# Substitutions in a minibinder against a bacterial FAS1-like dehydratase domain

Target, a FAS1-like dehydratase domain-containing protein: MEEQRRQTGTHDLLNAEIGHEMDPVDMVITEEMAERHAWANDDYNPWYLENSPFSGRIISPTFLAYDTDIMLWNYFAIPKGFGVWAKQEFEFINALKVGKRIRITGRISDKNHKRGRDHISFEFLVIDEDGREVVRMRMTQAFPLIPRMEKESEQL

Starting binder, 68 residues: MNIVLRIEVDERGRVVSVEVESDDPIVSVEIVSEEVTEVDGRRVLSLRVRLRISDEDFNFSFLFNLFN

Here is the predicted structure of the unmutated complex.
Amino acid sequence: MEEQRRQTGTHDLLNAEIGHEMDPVDMVITEEMAERHAWANDDYNPWYLENSPFSGRIISPTFLAYDTDIMLWNYFAIPKGFGVWAKQEFEFINALKVGKRIRITGRISDKNHKRGRDHISFEFLVIDEDGREVVRMRMTQAFPLIPRMEKESEQL
Amino acid sequence: MNIVLRIEVDERGRVVSVEVESDDPIVSVEIVSEEVTEVDGRRVLSLRVRLRISDEDFNFSFLFNLFN
Repeated sequence: MEEQRRQTGTHDLLNAEIGHEMDPVDMVITEEMAERHAWANDDYNPWYLENSPFSGRIISPTFLAYDTDIMLWNYFAIPKGFGVWAKQEFEFINALKVGKRIRITGRISDKNHKRGRDHISFEFLVIDEDGREVVRMRMTQAFPLIPRMEKESEQL
Repeated sequence: MNIVLRIEVDERGRVVSVEVESDDPIVSVEIVSEEVTEVDGRRVLSLRVRLRISDEDFNFSFLFNLFN
């Protein structure tokens, strides 16, 4: 039971402002990652396993959505079970090449209340070691509304 | 080539829409598979989408936790 709890973040998400940046993540894109992705998705396109028009092996950046979810959990204190993944956007800019080091940065890009929930959007940018933007990802999670306590009628 | 892929999901983990934008002509957008499974007690969406843009095919796949 205790090993099922993944909340390690300490920052308050619900009161964080638009533009608040999370701690960045650095990682290397390995051949093992490319092979696991191809095997797990039954997608053996030669671009992932051998060579591509982009000079070398590439991997679909969509697998990085998992890493952005981890970034969120490691940074913000989010009650388990309170977020529902509602929207995902990928803007593919340049190829994600195997063997390259990447940096993922992320920030809160939008907050709004609708349909009885707090919708919080995050924007992540992946930059490789050559300074190229690889993919921009936007994720929206819907949280159960934690109502602001309405002020009672002001005391006159 | 810039490709923008937008995915919306409902509260039950069903994909409501997949939208694609590109500078090049979009020929087709197809959801190849859409499965919700349980991994280590978490509900996970496995989604695979195939796009045809101009004369090229693109396959995009991801796994995402439906609830945090």

The site comprised the target's Val84–Phe92 strand and helical residues including Thr62, Tyr66, Asp69 and Trp73. The binder's first strand lay along that target strand, while its fifth strand and tail covered the neighboring surface. All structures and outcomes here were computed, with no experimental check.

Residues belong to the binder unless marked as the target's. Each step started from, and was compared with, the best design so far.

## 1. Phe62→His

The predicted effect was negative. Phe62, in the fifth strand, had rested against target Thr62 and Phe90, and with histidine the complex could not be modelled reliably. A polar ring probably suited this largely nonpolar spot poorly.

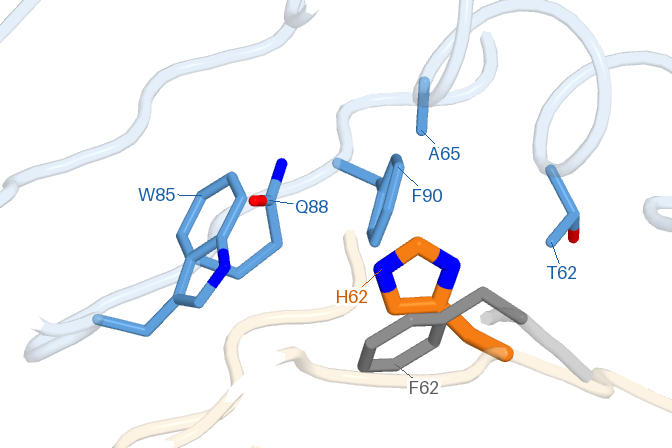
Phe62→His near target Thr62, Trp85 and Phe90, with the old side chain gray, the new one orange and target residues blue. These views use one predicted model apiece and draw its polar contacts as dashes; the description keeps to bonds found in a majority of the models.

## 2. Phe64→Val

This was predicted to stabilize the complex and was kept. Valine preserved the contact with target Trp85, while Arg42 reached target Trp73 and escaped the like charge of target Arg6. Asn65 gained a backbone hydrogen bond to target Asp69. The smaller, strand-favoring side chain may have let its neighbors settle closer.

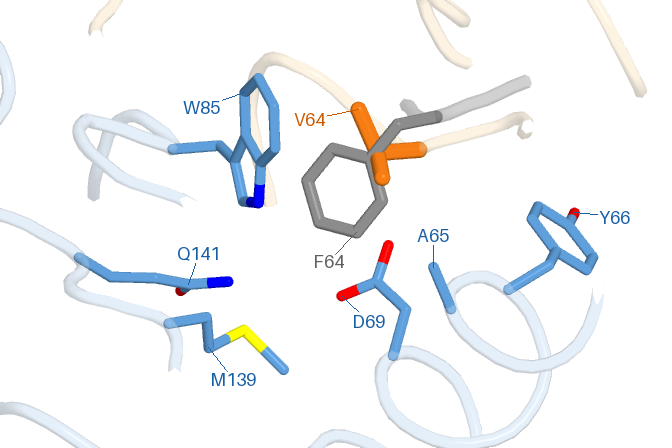
Phe64→Val with target Ala65, Asp69 and Trp85.

## 3. Val4→Ile and Arg42→Phe

The pair was inferior by the score. Position 4, in the first strand, still touched target Glu89 and Glu91. In the fourth strand, Phe42 lay against target Arg6 and Trp73 but could not supply arginine's hydrogen bond to target Tyr66, a possible cost.

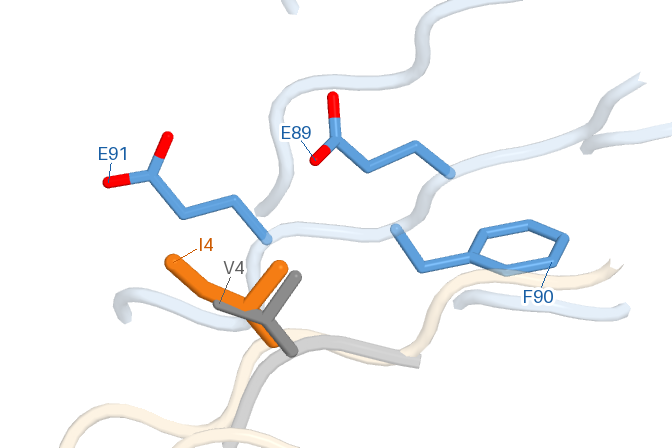
Val4→Ile beside target Glu89, Phe90 and Glu91.

## 4. Ile3→Arg and Asp55→Gly

Together these were predicted to diminish binding. Arg3 retained both the packing and the backbone hydrogen bond with target Phe92, and loop position 55 had no lasting target contact either way. Asn65 lost touch with target Trp73, but the cause of the decline was unclear.

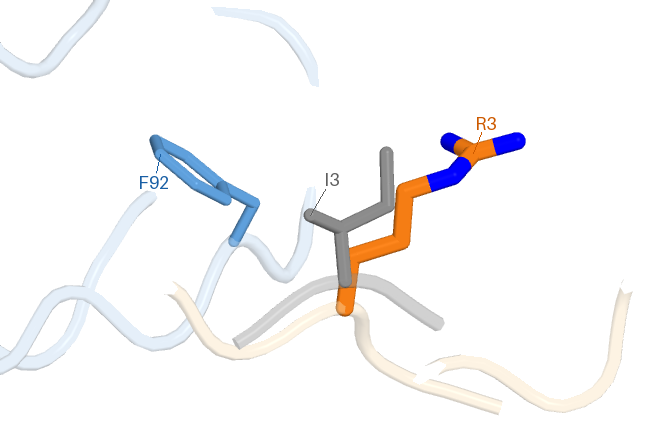
Ile3→Arg next to target Phe92.

## 5. Asp10→Leu, Glu11→Asp, Leu45→Gln and Phe62→Leu

The predicted effect was strongly negative, leaving no trustworthy binding arrangement. Loop residues 10 and 11 had only grazed the target, whereas Leu45 and Phe62 had both touched target Trp85. Disturbing that nonpolar cluster was a plausible cause, though no substitution could be singled out.

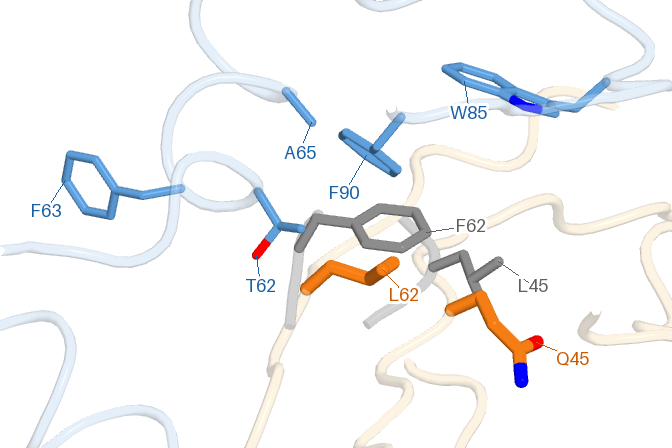
Phe62→Leu and Leu45→Gln around target Thr62, Trp85 and Phe90.

## 6. Leu63→Glu

Predicted binding was essentially unchanged, and leucine stayed. Both side chains merely brushed target Ala65 and Tyr66, which may explain why a charge was tolerated, even though Asn65 lost contact with target Trp73.

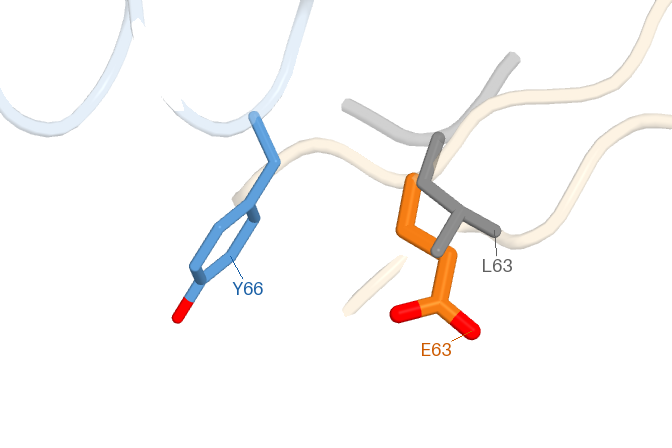
Leu63→Glu beside target Tyr66.

## 7. Leu5→Pro and Arg48→Val

This pair was predicted to destabilize the complex severely, and its placement became uncertain. Leu5 had touched target Phe90 and hydrogen-bonded to it backbone to backbone. Proline lacks an amide hydrogen and probably disrupted that strand pairing. However, Arg48's hydrogen bond to the backbone of target Asn41 was removed too, so the cause was not isolated.

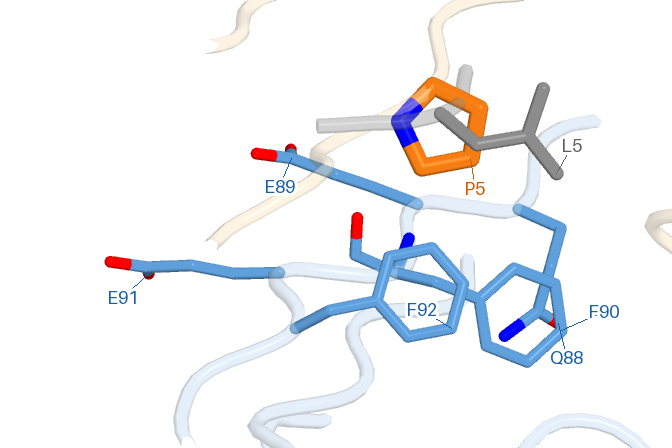
Leu5→Pro, laid onto the earlier design's pose, along target Gln88 to Phe92.

## 8. Asn65→Ile

The score hardly moved, so asparagine remained. Isoleucine kept the backbone hydrogen bond to target Asp69 and the contact with target Tyr66. It traded a side-chain hydrogen bond to target Asp69 for packing against that residue, and no longer reached target Trp73. Gains and losses apparently balanced.

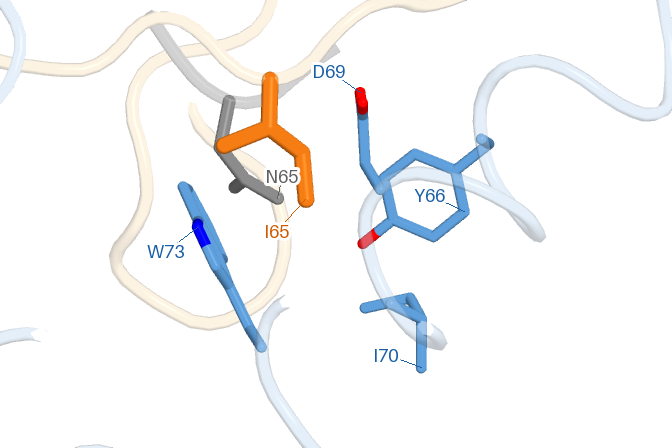
Asn65→Ile among target Tyr66, Asp69, Ile70 and Trp73.

## 9. Ile3→Arg

Alone, this was predicted to diminish binding sharply. The backbone bond to target Phe92 survived, but the packing against its ring was lost, and Asn2 moved against target Phe92 and Ile93. That loss may have mattered, though it could not explain step 4, where the packing persisted.

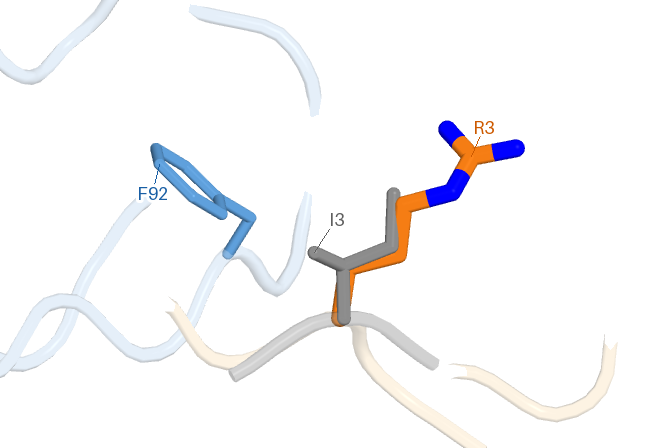
Ile3→Arg at target Phe92.

## 10. Arg42→Phe

The variant was inferior by the score. Arginine's hydrogen bond to target Tyr66 and contact with target Trp73 gave way to a contact with target Lys80. In this background, the ring apparently could not make up for them.

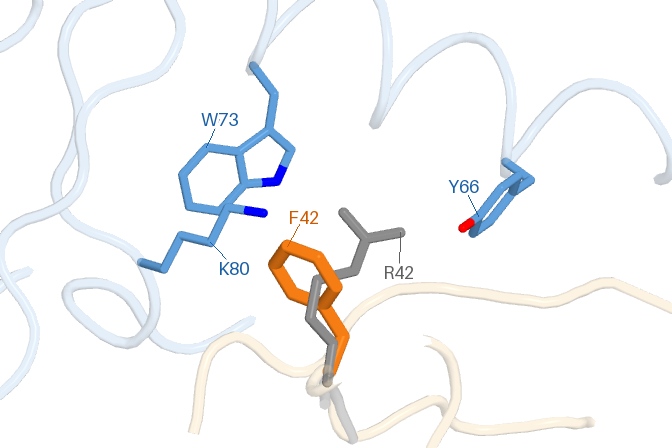
Arg42→Phe with target Tyr66, Trp73 and Lys80.

## 11. Glu8→Ile and Leu45→Ser

A large negative effect was predicted, and no dependable docked structure emerged. Glu8 had lain against the oppositely charged target Lys87, and Leu45 against target Trp85. As in step 5, a polar residue at 45 accompanied a steep decline, but again other chemistry changed with it.

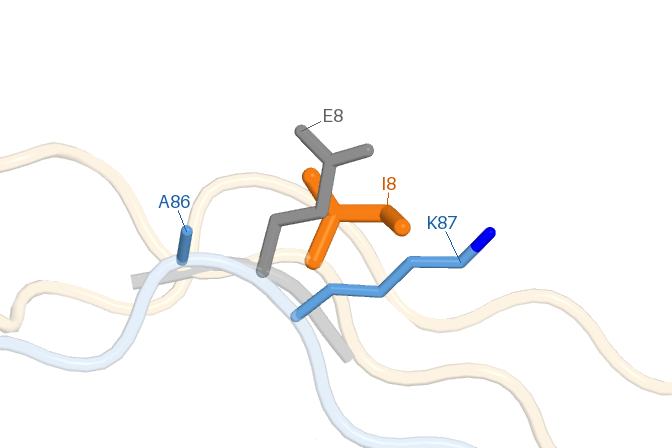
Glu8→Ile beside target Ala86 and Lys87.

## 12. Phe67→Leu

This tail substitution was predicted to destabilize the complex. Leucine still touched target Val84 and added target Gly83, but Leu66 lost its backbone bond to target Trp85, and Asn68 its hydrogen bonds to target Gly83 and Gln141. The larger ring may have helped position the tail.

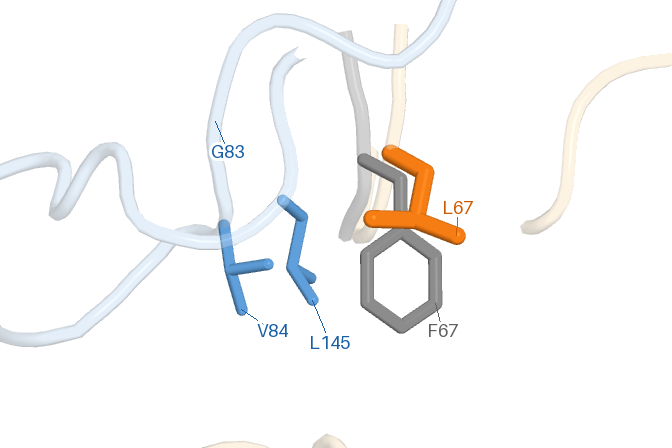
Phe67→Leu near target Gly83, Val84 and Leu145.

## 13. Ile3→Arg and Asn65→Ile

The combination was predicted to boost binding greatly and became the best design so far. Ile65 now touched target Ile70 and Trp73 as well as Tyr66 and Asp69, a largely hydrophobic patch suited to it. Arg3 kept both interactions with target Phe92, and Asn2 gained a hydrogen bond to target Glu91, although several tail contacts disappeared. Neither substitution had helped alone, so the benefit seemed to depend on having both.

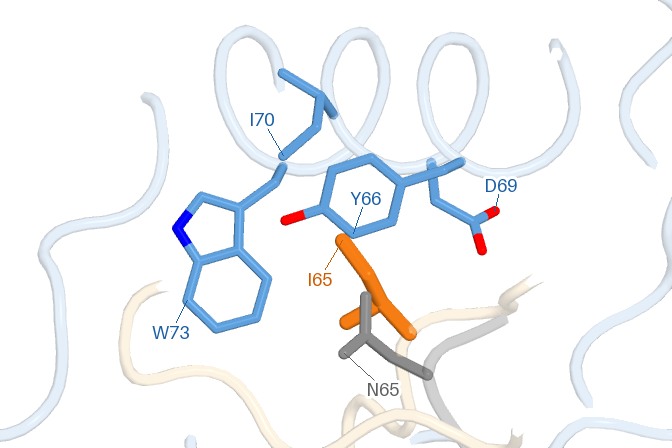
Asn65→Ile against target Tyr66, Asp69, Ile70 and Trp73.

## 14. Val9→Ala, Arg42→Phe, Arg48→Lys and Phe62→Met

The predicted effect was positive, and all four were carried forward. Arg42 had by now been sitting near target Arg6 again. Phenylalanine removed that like-charge pairing while keeping contacts with target Arg6, Ile70 and Trp73, which may explain the contrast with step 10.

Ala9 preserved the backbone bond to target Ala86, position 48 remained peripheral, and nonpolar Met62 still met target Thr62 and Phe90, though no longer Ala65 or Trp85. Individual contributions could not be separated.

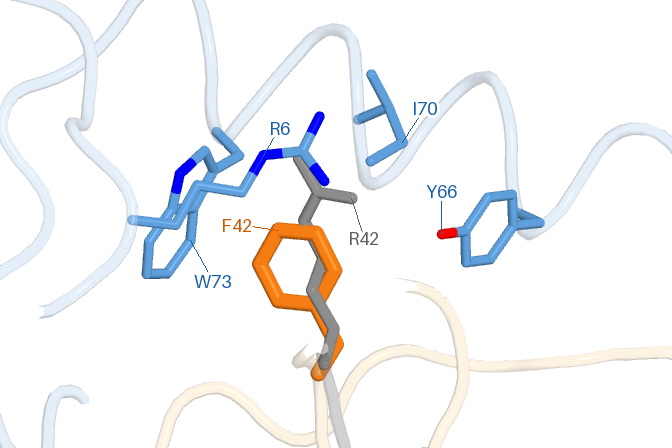
Arg42→Phe among target Arg6, Tyr66, Ile70 and Trp73.

## 15. Arg14→Ala

The predicted effect was neutral, and arginine was retained. Neither residue at this loop position made a persistent target contact. New contacts from Phe58 to target Trp47 and from Asn68 to target Gly83 brought no clear gain.

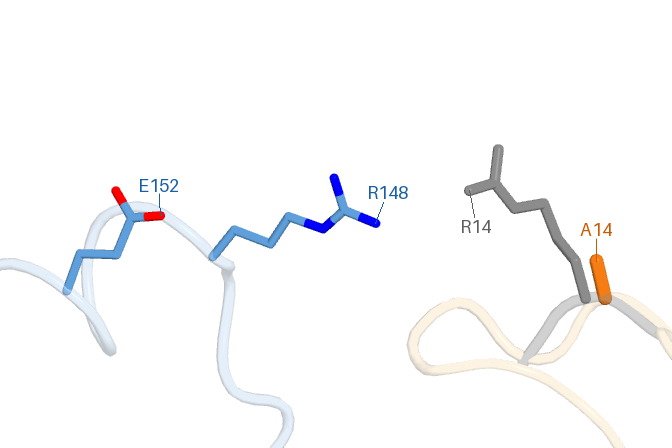
Arg14→Ala with target Arg148 and Glu152.

## 16. Val4→Thr, Val64→Phe, Ile65→Asn and Phe67→Leu

This set was far inferior by the score. Thr4 only skimmed target Glu91, and Asn65 gave up isoleucine's packing against target Tyr66, Asp69 and Ile70. Leu67 kept target Trp73 and Gln141 but lost Asp69, Leu72 and Phe82, including the backbone bond to the last. Phe64 touched more of the target than valine had, so any benefit from its bulk was evidently outweighed.

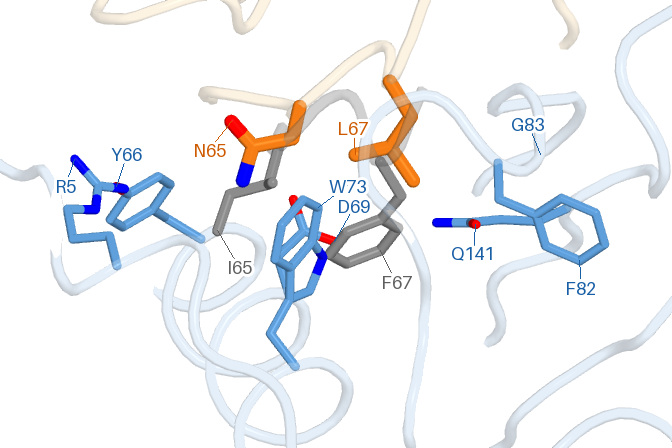
Phe67→Leu and Ile65→Asn near target Tyr66, Asp69, Trp73, Phe82 and Gln141.

## The resulting design and the target's preferences

The overall best came from step 14, combining Ile3→Arg, Val9→Ala, Arg42→Phe, Arg48→Lys, Phe62→Met, Phe64→Val and Asn65→Ile. It was far superior to the start by the score, with a confidently modelled interface.

Final binder: MNRVLRIEADERGRVVSVEVESDDPIVSVEIVSEEVTEVDGFRVLSLKVRLRISDEDFNFSMLVILFN

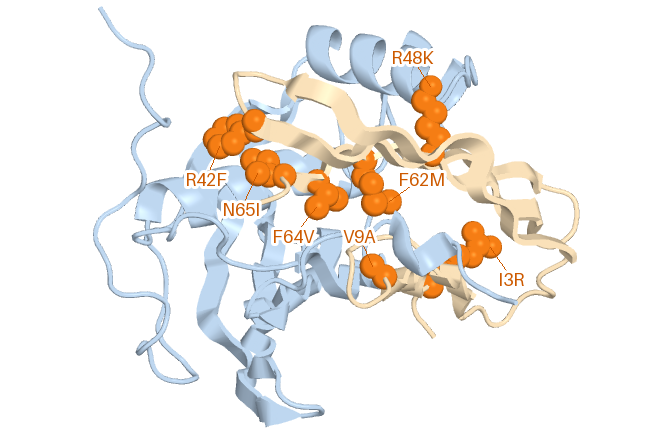
The whole final complex, with the target pale blue, the binder pale orange and side chains that differ from the start as orange spheres.

The predictions favored an unbroken binder strand, with the backbones of positions 3, 5, 7 and 9 bonded to target Phe92, Phe90, Gln88 and Ala86. Along it, Arg6 formed a salt bridge with target Glu89, and Glu8 lay against target Lys87.

Beside that strand, they favored nonpolar side chains: Leu45 and a compact Val64 at target Trp85, Phe or Met at 62 against target Phe90, and an aromatic residue at 67. Ile65, facing target Tyr66 and Ile70, helped only together with Arg3, and Phe42 was favored only alongside other substitutions. Positions 14 and 63 tolerated the changes tried.

The predictions argued against His62, Leu67 and Arg3 without Ile65. Proline in the pairing strand and polar residues at 45 also looked best avoided, though neither was tested alone.